SarZ is a bacterial transcriptional regulator of the helix-turn-helix type. The site we are looking at is almost entirely helical, with aromatic and aliphatic side chains set among several glutamates, and our binder is a nanobody. Every complex here is a computed model, and every binding outcome is a prediction from those models, not a measurement.

Here is the target: MGIELKLFISLNKTVNSFTKKTNKIVTQYDITYSQFAVLEVLYHKGALSLGEVKEKILSSSGTIAIIIKNLEKNDLIVKFQDNKDKRKYILKLTTKGMNLISEVFPKNEEMIINSMNVLNFAEQEYMLNCLKKITGYKR

And here is the starting nanobody: QVQLVESGGGLVQPRGSLRLSCAASGFILSRLFVSWYRQAPGKEREMVSTISRNSKNINYSDSVKGRFTISRDNAKNTVYLHMNSLKPEDTAVYYCNAVSLFWDPWGQGTQVTVSS

Backbone model:
Amino acid sequence: MGIELKLFISLNKTVNSFTKKTNKIVTQYDITYSQFAVLEVLYHKGALSLGEVKEKILSSSGTIAIIIKNLEKNDLIVKFQDNKDKRKYILKLTTKGMNLISEVFPKNEEMIINSMNVLNFAEQEYMLNCLKKITGYKR
Amino acid sequence: QVQLVESGGGLVQPRGSLRLSCAASGFILSRLFVSWYRQAPGKEREMVSTISRNSKNINYSDSVKGRFTISRDNAKNTVYLHMNSLKPEDTAVYYCNAVSLFWDPWGQGTQVTVSS
């Protein structure tokens, strides 16, 4: 077992490093990483059902309920019943939530861009293609 | 309806030009990184160009650098790829992709064919 294990360890260290940097940003706004993920997907895609949000941020069922409750408590989102399926709930950003994520999202994006700048574009493209091969993701 | 729609593809002579458009419906494209990809028959989909939200970070693959220009028109919720000096090897389906951390929608693609 040689370079394959080194690659796996390096990938995990890289993910942990980015997560730590994102946490530094989002805690300045009194939100958790998981709360940021919910706000970010609603910011970009608009109002979504609870199931759609869970799917996109890959959260466990028990964890998503707690995240949503805390976001509602802080007036960052609203939850209401779907007009056509009253067992479905729709999540939407409040004005406060929109204002918060509008500030946080660009800061996190800039952090990612700056962190990746140790690689030139050709290196970034090569690495992305390699990662897609490993995951089987063709798009 | 939430979607990306590419347009502007077609048949063109070598050394000709085309402008591709990527228009977003149902969301704000200026909030997202946008990339153009292409896929030729029998080949892997490859990145062609990227543009950041504020247009300050623009990249091109080596195969198109100097010939293609990516740009953004936020008022029209659209990103463009202006393709000059086209070659037969540029023949592919061109796809638009918008990217955020948890959502990366794709368009259905537009065919570009450069006759040999």
């Amino acid at each position: 077992m040689g370079i394959e294990l080194k690659l796996f360890i390096s990938l995990n260290k890289t993910v942990n490093s980015f997560t730590k940097k994102t946490n530094k940003i989002v805690t300045q706004y009194d939100i958790t990483y998981s709360q940021f993920a919910v706000l970010e997907v609603l910011y970009h895609k608009g109002a979504l059902s609870l199931g759609e949000v869970k799917e996109k941020i890959l959260s466990s069922s028990g964890t998503i309920a707690i995240i949503i409750k805390n976001l509602e408590k802080n007036d960052l989102i609203v939850k209401f019943q779907d007009n056509k399926d009253k067992r479905k709930y729709i999540l939407k950003l409040t004005t406060k939530g929109m204002n918060l994520i509008s500030e946080v999202f660009p800061k996190n994006e800039e952090m990612i861009i700056n962190s990746m700048n140790v690689l030139n574009f050709a290196e970034q493209e090569y690495m992305l293609n390699c990662l897609k091969k490993i995951t089987g993701y063709k798009r | 309806q939430v979607q990306l729609v590419e347009s502007g593809g077609g048949l063109v002579q070598p050394r000709g030009s085309l402008r591709l458009s990527c228009a977003a419906s149902g969301f704000i494209l200026s909030r997202l990184f946008v990339s153009w990809y292409r896929q030729a028959p029998g080949k892997e989909r490859e990145m062609v160009s990227t543009i950041s939200r504020n247009s300050k970070n623009i990249n091109y693959s080596d195969s198109v650098k100097g010939r293609f220009t990516i740009s953004r028109d936020n008022a029209k919720n659209t990103v463009y790829l202006h393709m000059n000096s086209l070659k037969p090897e540029d023949t592919a389906v061109y796809y638009c992709n918008a990217v955020s951390l948890f959502w990366d929608p794709w368009g259905q693609g537009t065919q570009v064919t450069v006759s040999s």

We number sequentially along each chain, without an antibody scheme. At the start, the binder's CDR1 loop lies against the target's Tyr43 and His44, while CDR3 covers residues from Phe36 to Lys45, along with Ile57. CDR2 faces the region around the target's Glu109, and the framework reaches its Phe121 and Arg139. A script picks the changes, always applying them to the running best.

We begin with Phe33→Leu, Arg53→Ser and Trp103→Gly together. The phenylalanine rests on the target's Glu109 and Ile113, the arginine lies along Phe105 and Pro106 and forms a salt bridge with Glu109, and the tryptophan covers His44 and Lys45. This design underperforms the starting nanobody in silico and is dropped. The binder shifts: the leucine only grazes the target's Glu109, the serine hydrogen-bonds to it, and the glycine makes no lasting contact. Losing the tryptophan ring is a plausible cause, but we cannot separate the three changes.

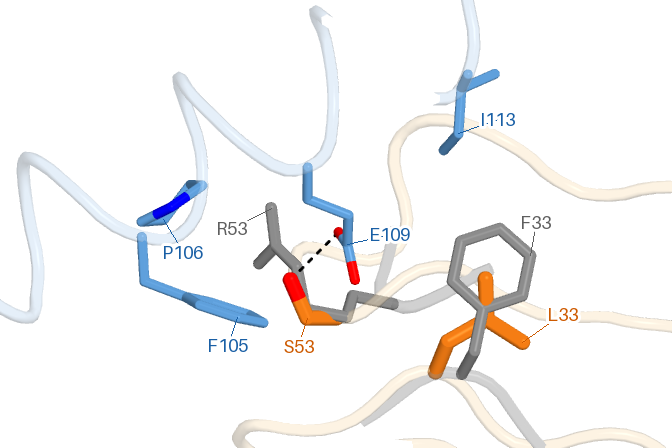
Arg53→Ser and Phe33→Leu, with old side chains in gray, new ones in orange, and the target's Phe105, Pro106, Glu109 and Ile113 in blue. Each close-up shows one of several predicted models, with close polar atoms joined by dashes; the text goes by what most predictions agree on, which may be fewer bonds.

Next, Phe33→Tyr adds a hydroxyl to the CDR1 ring that touches the target's Glu109 and Ile113. The design performs about the same in silico, so we keep the original. Tyrosine only brushes Glu109, while the binder's Leu101 gains a backbone hydrogen bond to the target's Glu40. Close packing at position 33 may matter little.

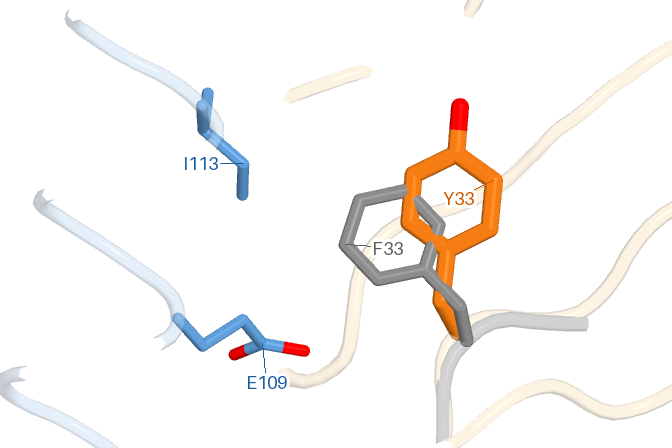
Phe33→Tyr beside the target's Glu109 and Ile113.

Now take Trp103→Leu in CDR3, where the indole lies against the target's His44 and Lys45. In silico, this underperforms the running best by a wide margin, and the binder can no longer be placed with confidence. We have no new contacts to read, but leucine probably cannot replace the broad, flat surface that tryptophan offers a histidine ring and a lysine chain.

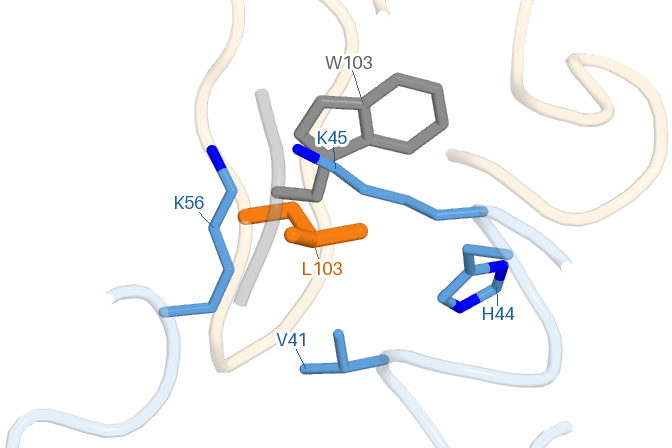
Trp103→Leu with the target's Val41, His44, Lys45 and Lys56.

In CDR2, Asn57→His replaces a residue that just reaches the target's Ile113. The design outperforms the starting nanobody in silico and becomes the running best. Histidine settles against Ile113 and forms a hydrogen bond to the target's Glu110. Its ring likely suits this spot because it offers both a face for the hydrophobic neighbour and a donor for the acidic one.

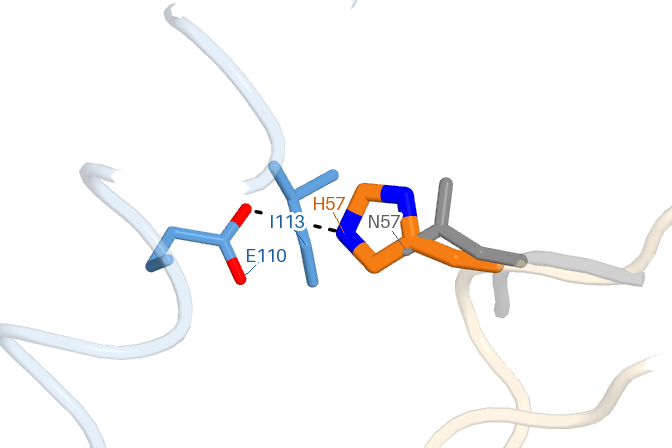
Asn57→His next to the target's Glu110 and Ile113.

With His57 in place, we come to Phe102→Met. This CDR3 ring sits among the target's Ala37, Glu40, Val41 and Ile57. The result underperforms heavily in silico, and no reliable pose emerges. Methionine is hydrophobic too, so the inference is that this patch needs the shape or rigidity of the phenyl ring as well.

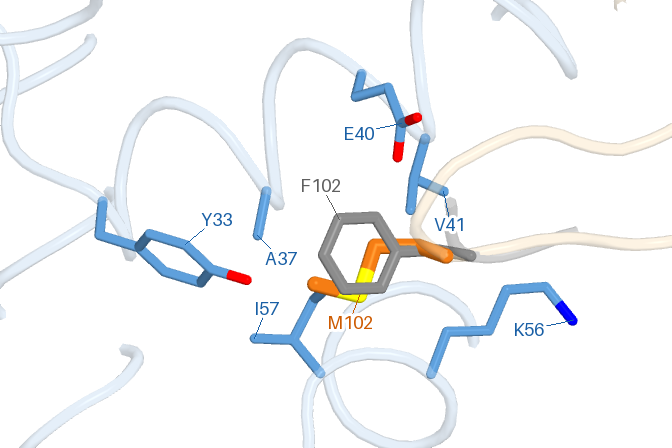
Phe102→Met amid target residues including Ala37, Glu40, Val41 and Ile57.

Arg31→Gly removes a CDR1 side chain that lies along the target's Tyr43 and hydrogen-bonds to its backbone; the arginine's own backbone bonds to the target's His44. Against the running best, this design greatly underperforms in silico. Only the bond to His44 survives, and the binder's Leu101 stops packing against the target's Glu40. The hold on Tyr43 seems to matter, and glycine may also loosen the loop.

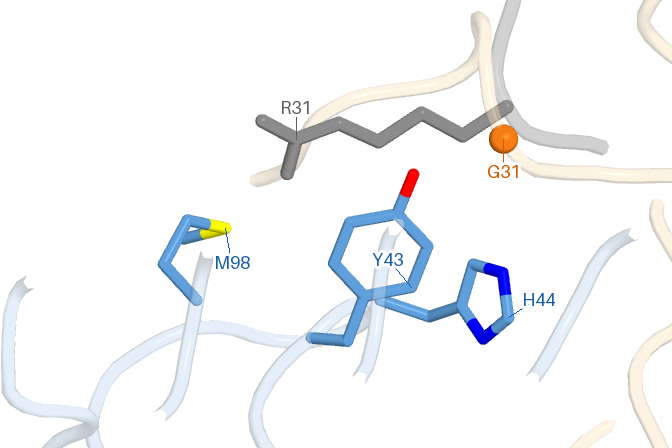
Arg31→Gly near the target's Tyr43, His44 and Met98.

Now consider Arg53→Ser alone. Recall that this CDR2 arginine touches the target's Phe105 and Pro106 and pairs its charge with Glu109. In silico the design outperforms the running best, and we carry it forward. Serine hydrogen-bonds to Glu109 through both backbone and side chain. Elsewhere, the binder's Arg31 reaches the target's Met98, and the binder's Met47 engages the target's Glu125, although Phe102 in CDR3 loses the target's Val41. Two short-range bonds may seat the loop better than a flexible salt bridge does. This also suggests that the first design suffered from its other changes, or from the combination.

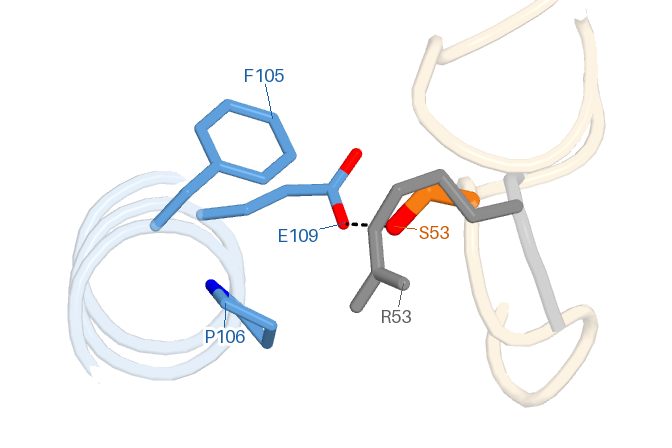
Arg53→Ser with the target's Phe105, Pro106 and Glu109.

The running best now has Ser53 and His57, and to it we apply Ser52→Lys, Ser53→Ile and Phe102→Tyr. The first serine skims the target's Glu109 and Ile113, the second bonds to Glu109, and the ring contacts Ala37 and Ile57. This combination underperforms severely in silico, with no trustworthy placement of the binder. Crowding in CDR2, the lost serine hydroxyl or a new hydroxyl in a hydrophobic patch could each be responsible.

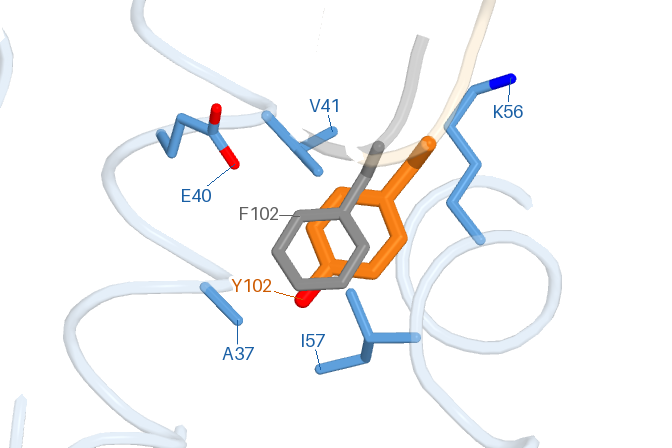
Phe102→Tyr among the target's Ala37, Glu40, Val41, Lys56 and Ile57.

His57→Met exchanges the ring that touches the target's Glu110 and Ile113 and hydrogen-bonds to the glutamate. It underperforms in silico, and by a lot. Methionine still lies against both residues, but the hydrogen bond is gone, and among several shifts elsewhere the binder's Asn59 leaves the target's Phe121. Packing alone appears to be insufficient here.

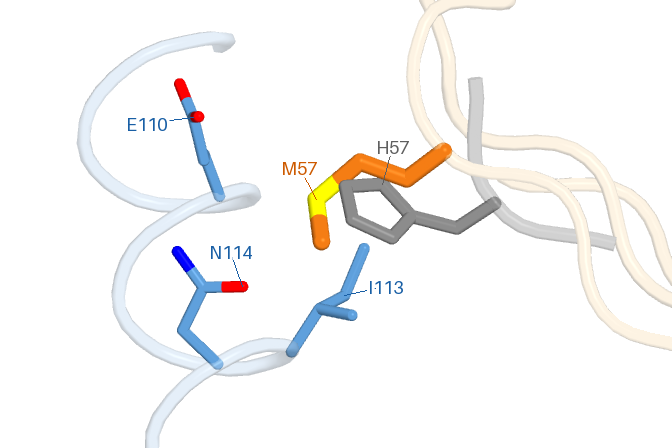
His57→Met beside the target's Glu110, Ile113 and Asn114.

With Ser53→Lys, a positive charge replaces the serine bonded to the target's Glu109. The design sharply underperforms the running best in silico and yields no dependable pose. Arginine was tolerated here, so length or charge alone cannot explain this. Perhaps lysine reproduces neither serine's close hydrogen bonds nor the packing of arginine's flat end.

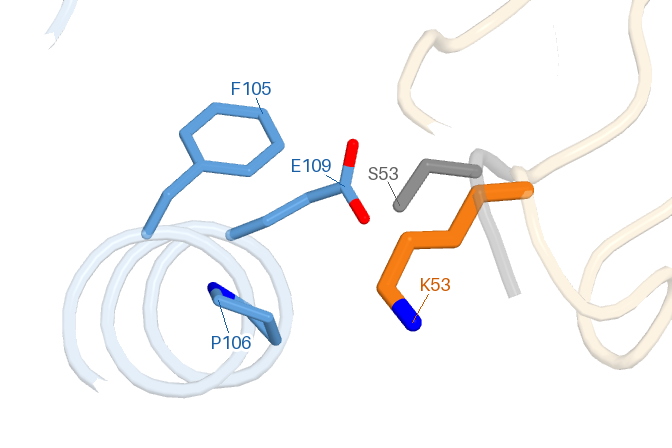
Ser53→Lys facing the target's Phe105, Pro106 and Glu109.

The next design touches all three loops, with Leu32→Gln, Ser53→Gly and Leu101→Val. The CDR1 leucine contacts the target's His44, the serine holds Glu109, and the CDR3 leucine lies on Phe36 and Glu40, with a backbone bond to the latter. Together these changes underperform by a large margin in silico. The pose is too uncertain to read, and since each change alters a contacting side chain, none can be singled out.

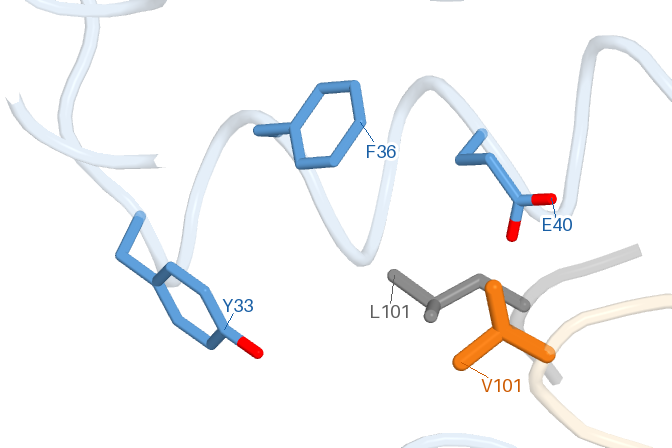
Leu101→Val with the target's Tyr33, Phe36 and Glu40.

Phe102→Ser puts a small polar residue where the ring meets the target's Ala37 and Ile57. In silico, it markedly underperforms the running best. Serine makes only glancing contact with the target's Glu40, Val41 and Lys56. The binder's Ser100 gains a hydrogen bond to Glu40, but packing on the target's Phe121 and Glu125 is reduced. As with methionine, the likely problem is a hydrophobic patch left without its ring.

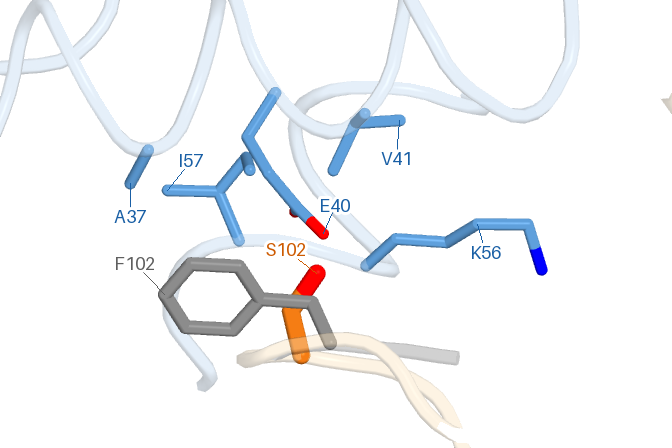
Phe102→Ser alongside the target's Ala37, Glu40, Val41, Lys56 and Ile57.

Now we combine Arg31→Thr, Leu32→Val and Ser53→Tyr. The arginine engages the target's Tyr43, His44 and Met98, the leucine touches His44, and the serine bonds to Glu109. This design underperforms substantially in silico. Threonine keeps contact with the target's Tyr43 and adds a bond to His44, but loses Met98 and the bond to the Tyr43 backbone. Valine still touches His44, and tyrosine spreads over the target's Phe105, Pro106 and Glu109 without hydrogen bonding. The binder gains other contacts around the target's His44 and Lys45, yet these apparently cannot replace what the changes jointly remove.

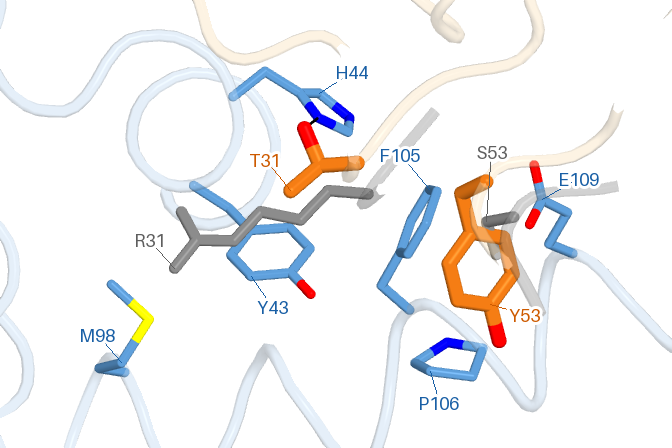
Arg31→Thr and Ser53→Tyr with the target's Tyr43, His44, Met98, Phe105, Pro106 and Glu109.

Asn54→Arg changes a CDR2 residue in only faint contact with the target's Glu109 and Glu110. The design comes out roughly level in silico, and the running best stays. Arginine leans on the target's Pro106, and salt bridges appear from the binder's Lys56 and Asp104 to the target's Glu110 and Arg139, respectively. Such pairs may add little if water competes for them.

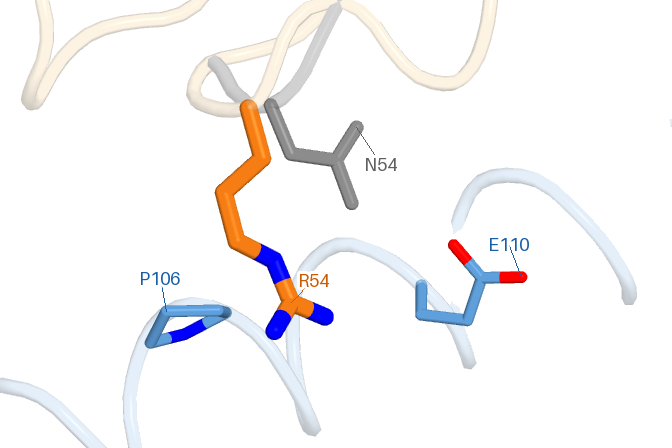
Asn54→Arg near the target's Pro106 and Glu110.

His57→Val puts a short, branched side chain in place of the ring that spans the target's Glu110 and Ile113. Here the design strongly underperforms in silico. Valine keeps Ile113 but loses Glu110 entirely. Asparagine, methionine and valine all lack histidine's hydrogen bond in these models, which supports the idea that this position needs that bond together with packing.

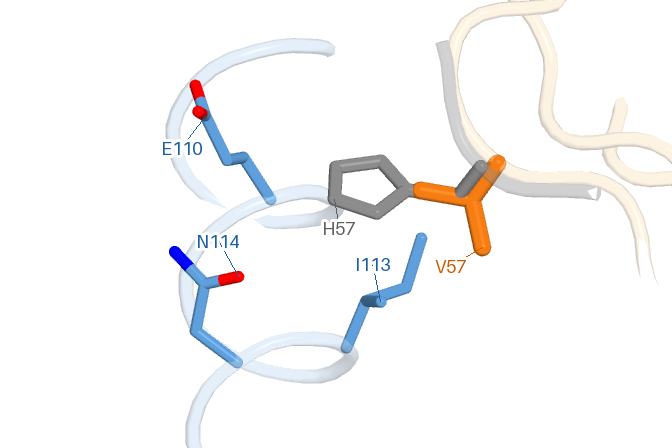
His57→Val next to the target's Glu110, Ile113 and Asn114.

Then come Ser30→Gly, Phe33→Leu and Asn54→Thr. The serine has no stable partner on the target, the phenylalanine rests on its Ile113, and the asparagine brushes its Glu109 and Glu110. The design outperforms the running best in silico and replaces it. Glycine makes no lasting contact either, leucine grazes the target's Glu109 and Ile113, and threonine just reaches Pro106 and Glu109. The binder's Arg45 also no longer sits close to the target's Arg139, which may ease repulsion. The contacts at the changed positions do not explain the gain, and no single change can take the credit.

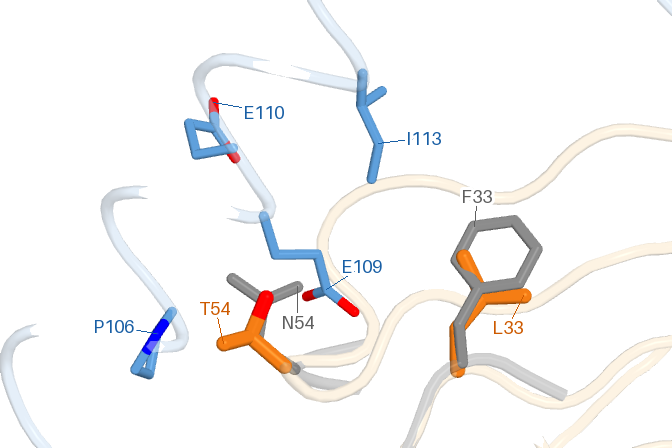
Phe33→Leu and Asn54→Thr with the target's Pro106, Glu109, Glu110 and Ile113.

That design is the best overall, carrying Ser30→Gly, Phe33→Leu, Arg53→Ser, Asn54→Thr and Asn57→His. It far outperforms the starting nanobody in silico, and its interface is predicted with confidence.

Here is its sequence: QVQLVESGGGLVQPRGSLRLSCAASGFILGRLLVSWYRQAPGKEREMVSTISSTSKHINYSDSVKGRFTISRDNAKNTVYLHMNSLKPEDTAVYYCNAVSLFWDPWGQGTQVTVSS

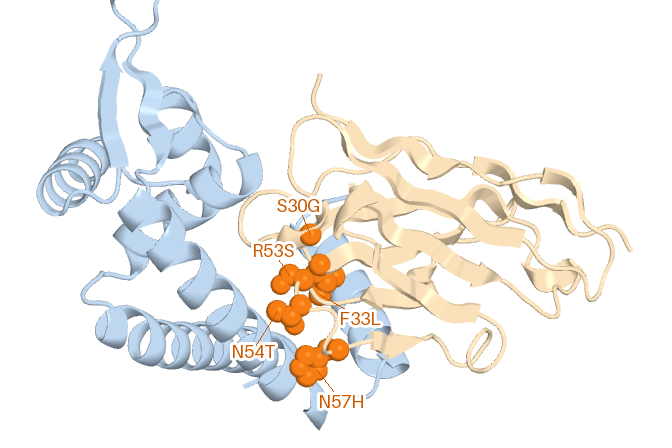
The whole final complex, with the target in pale blue, the binder in pale orange and the side chains that differ from the start as orange spheres.

So what does SarZ want from a binder? In CDR3, the predictions favor aromatic rings: Phe102 on the patch around the target's Ala37 and Ile57, and the binder's Trp103 across the target's His44 and Lys45. In CDR1 they favor Arg31, which can both lie along the target's Tyr43 and bond to its backbone. In CDR2 they favor well-placed hydrogen-bond donors, with Ser53 meeting the target's Glu109 and His57 meeting the target's Glu110 while covering Ile113. The binder's Leu32, Leu101, Met47, Asn59, Ser61, Ser100 and Trp106 complete the modelled interface, though none is tested alone, while its positions 30, 33 and 54 appear more forgiving.

The predictions argue against trading the CDR3 rings for smaller or more flexible side chains, stripping the side chain from binder position 31, or making position 57 purely hydrophobic. They also warn against adding positive charge simply because glutamates are nearby: lysine at binder position 53 costs a great deal of predicted binding, and arginine at 54 brings no clear gain.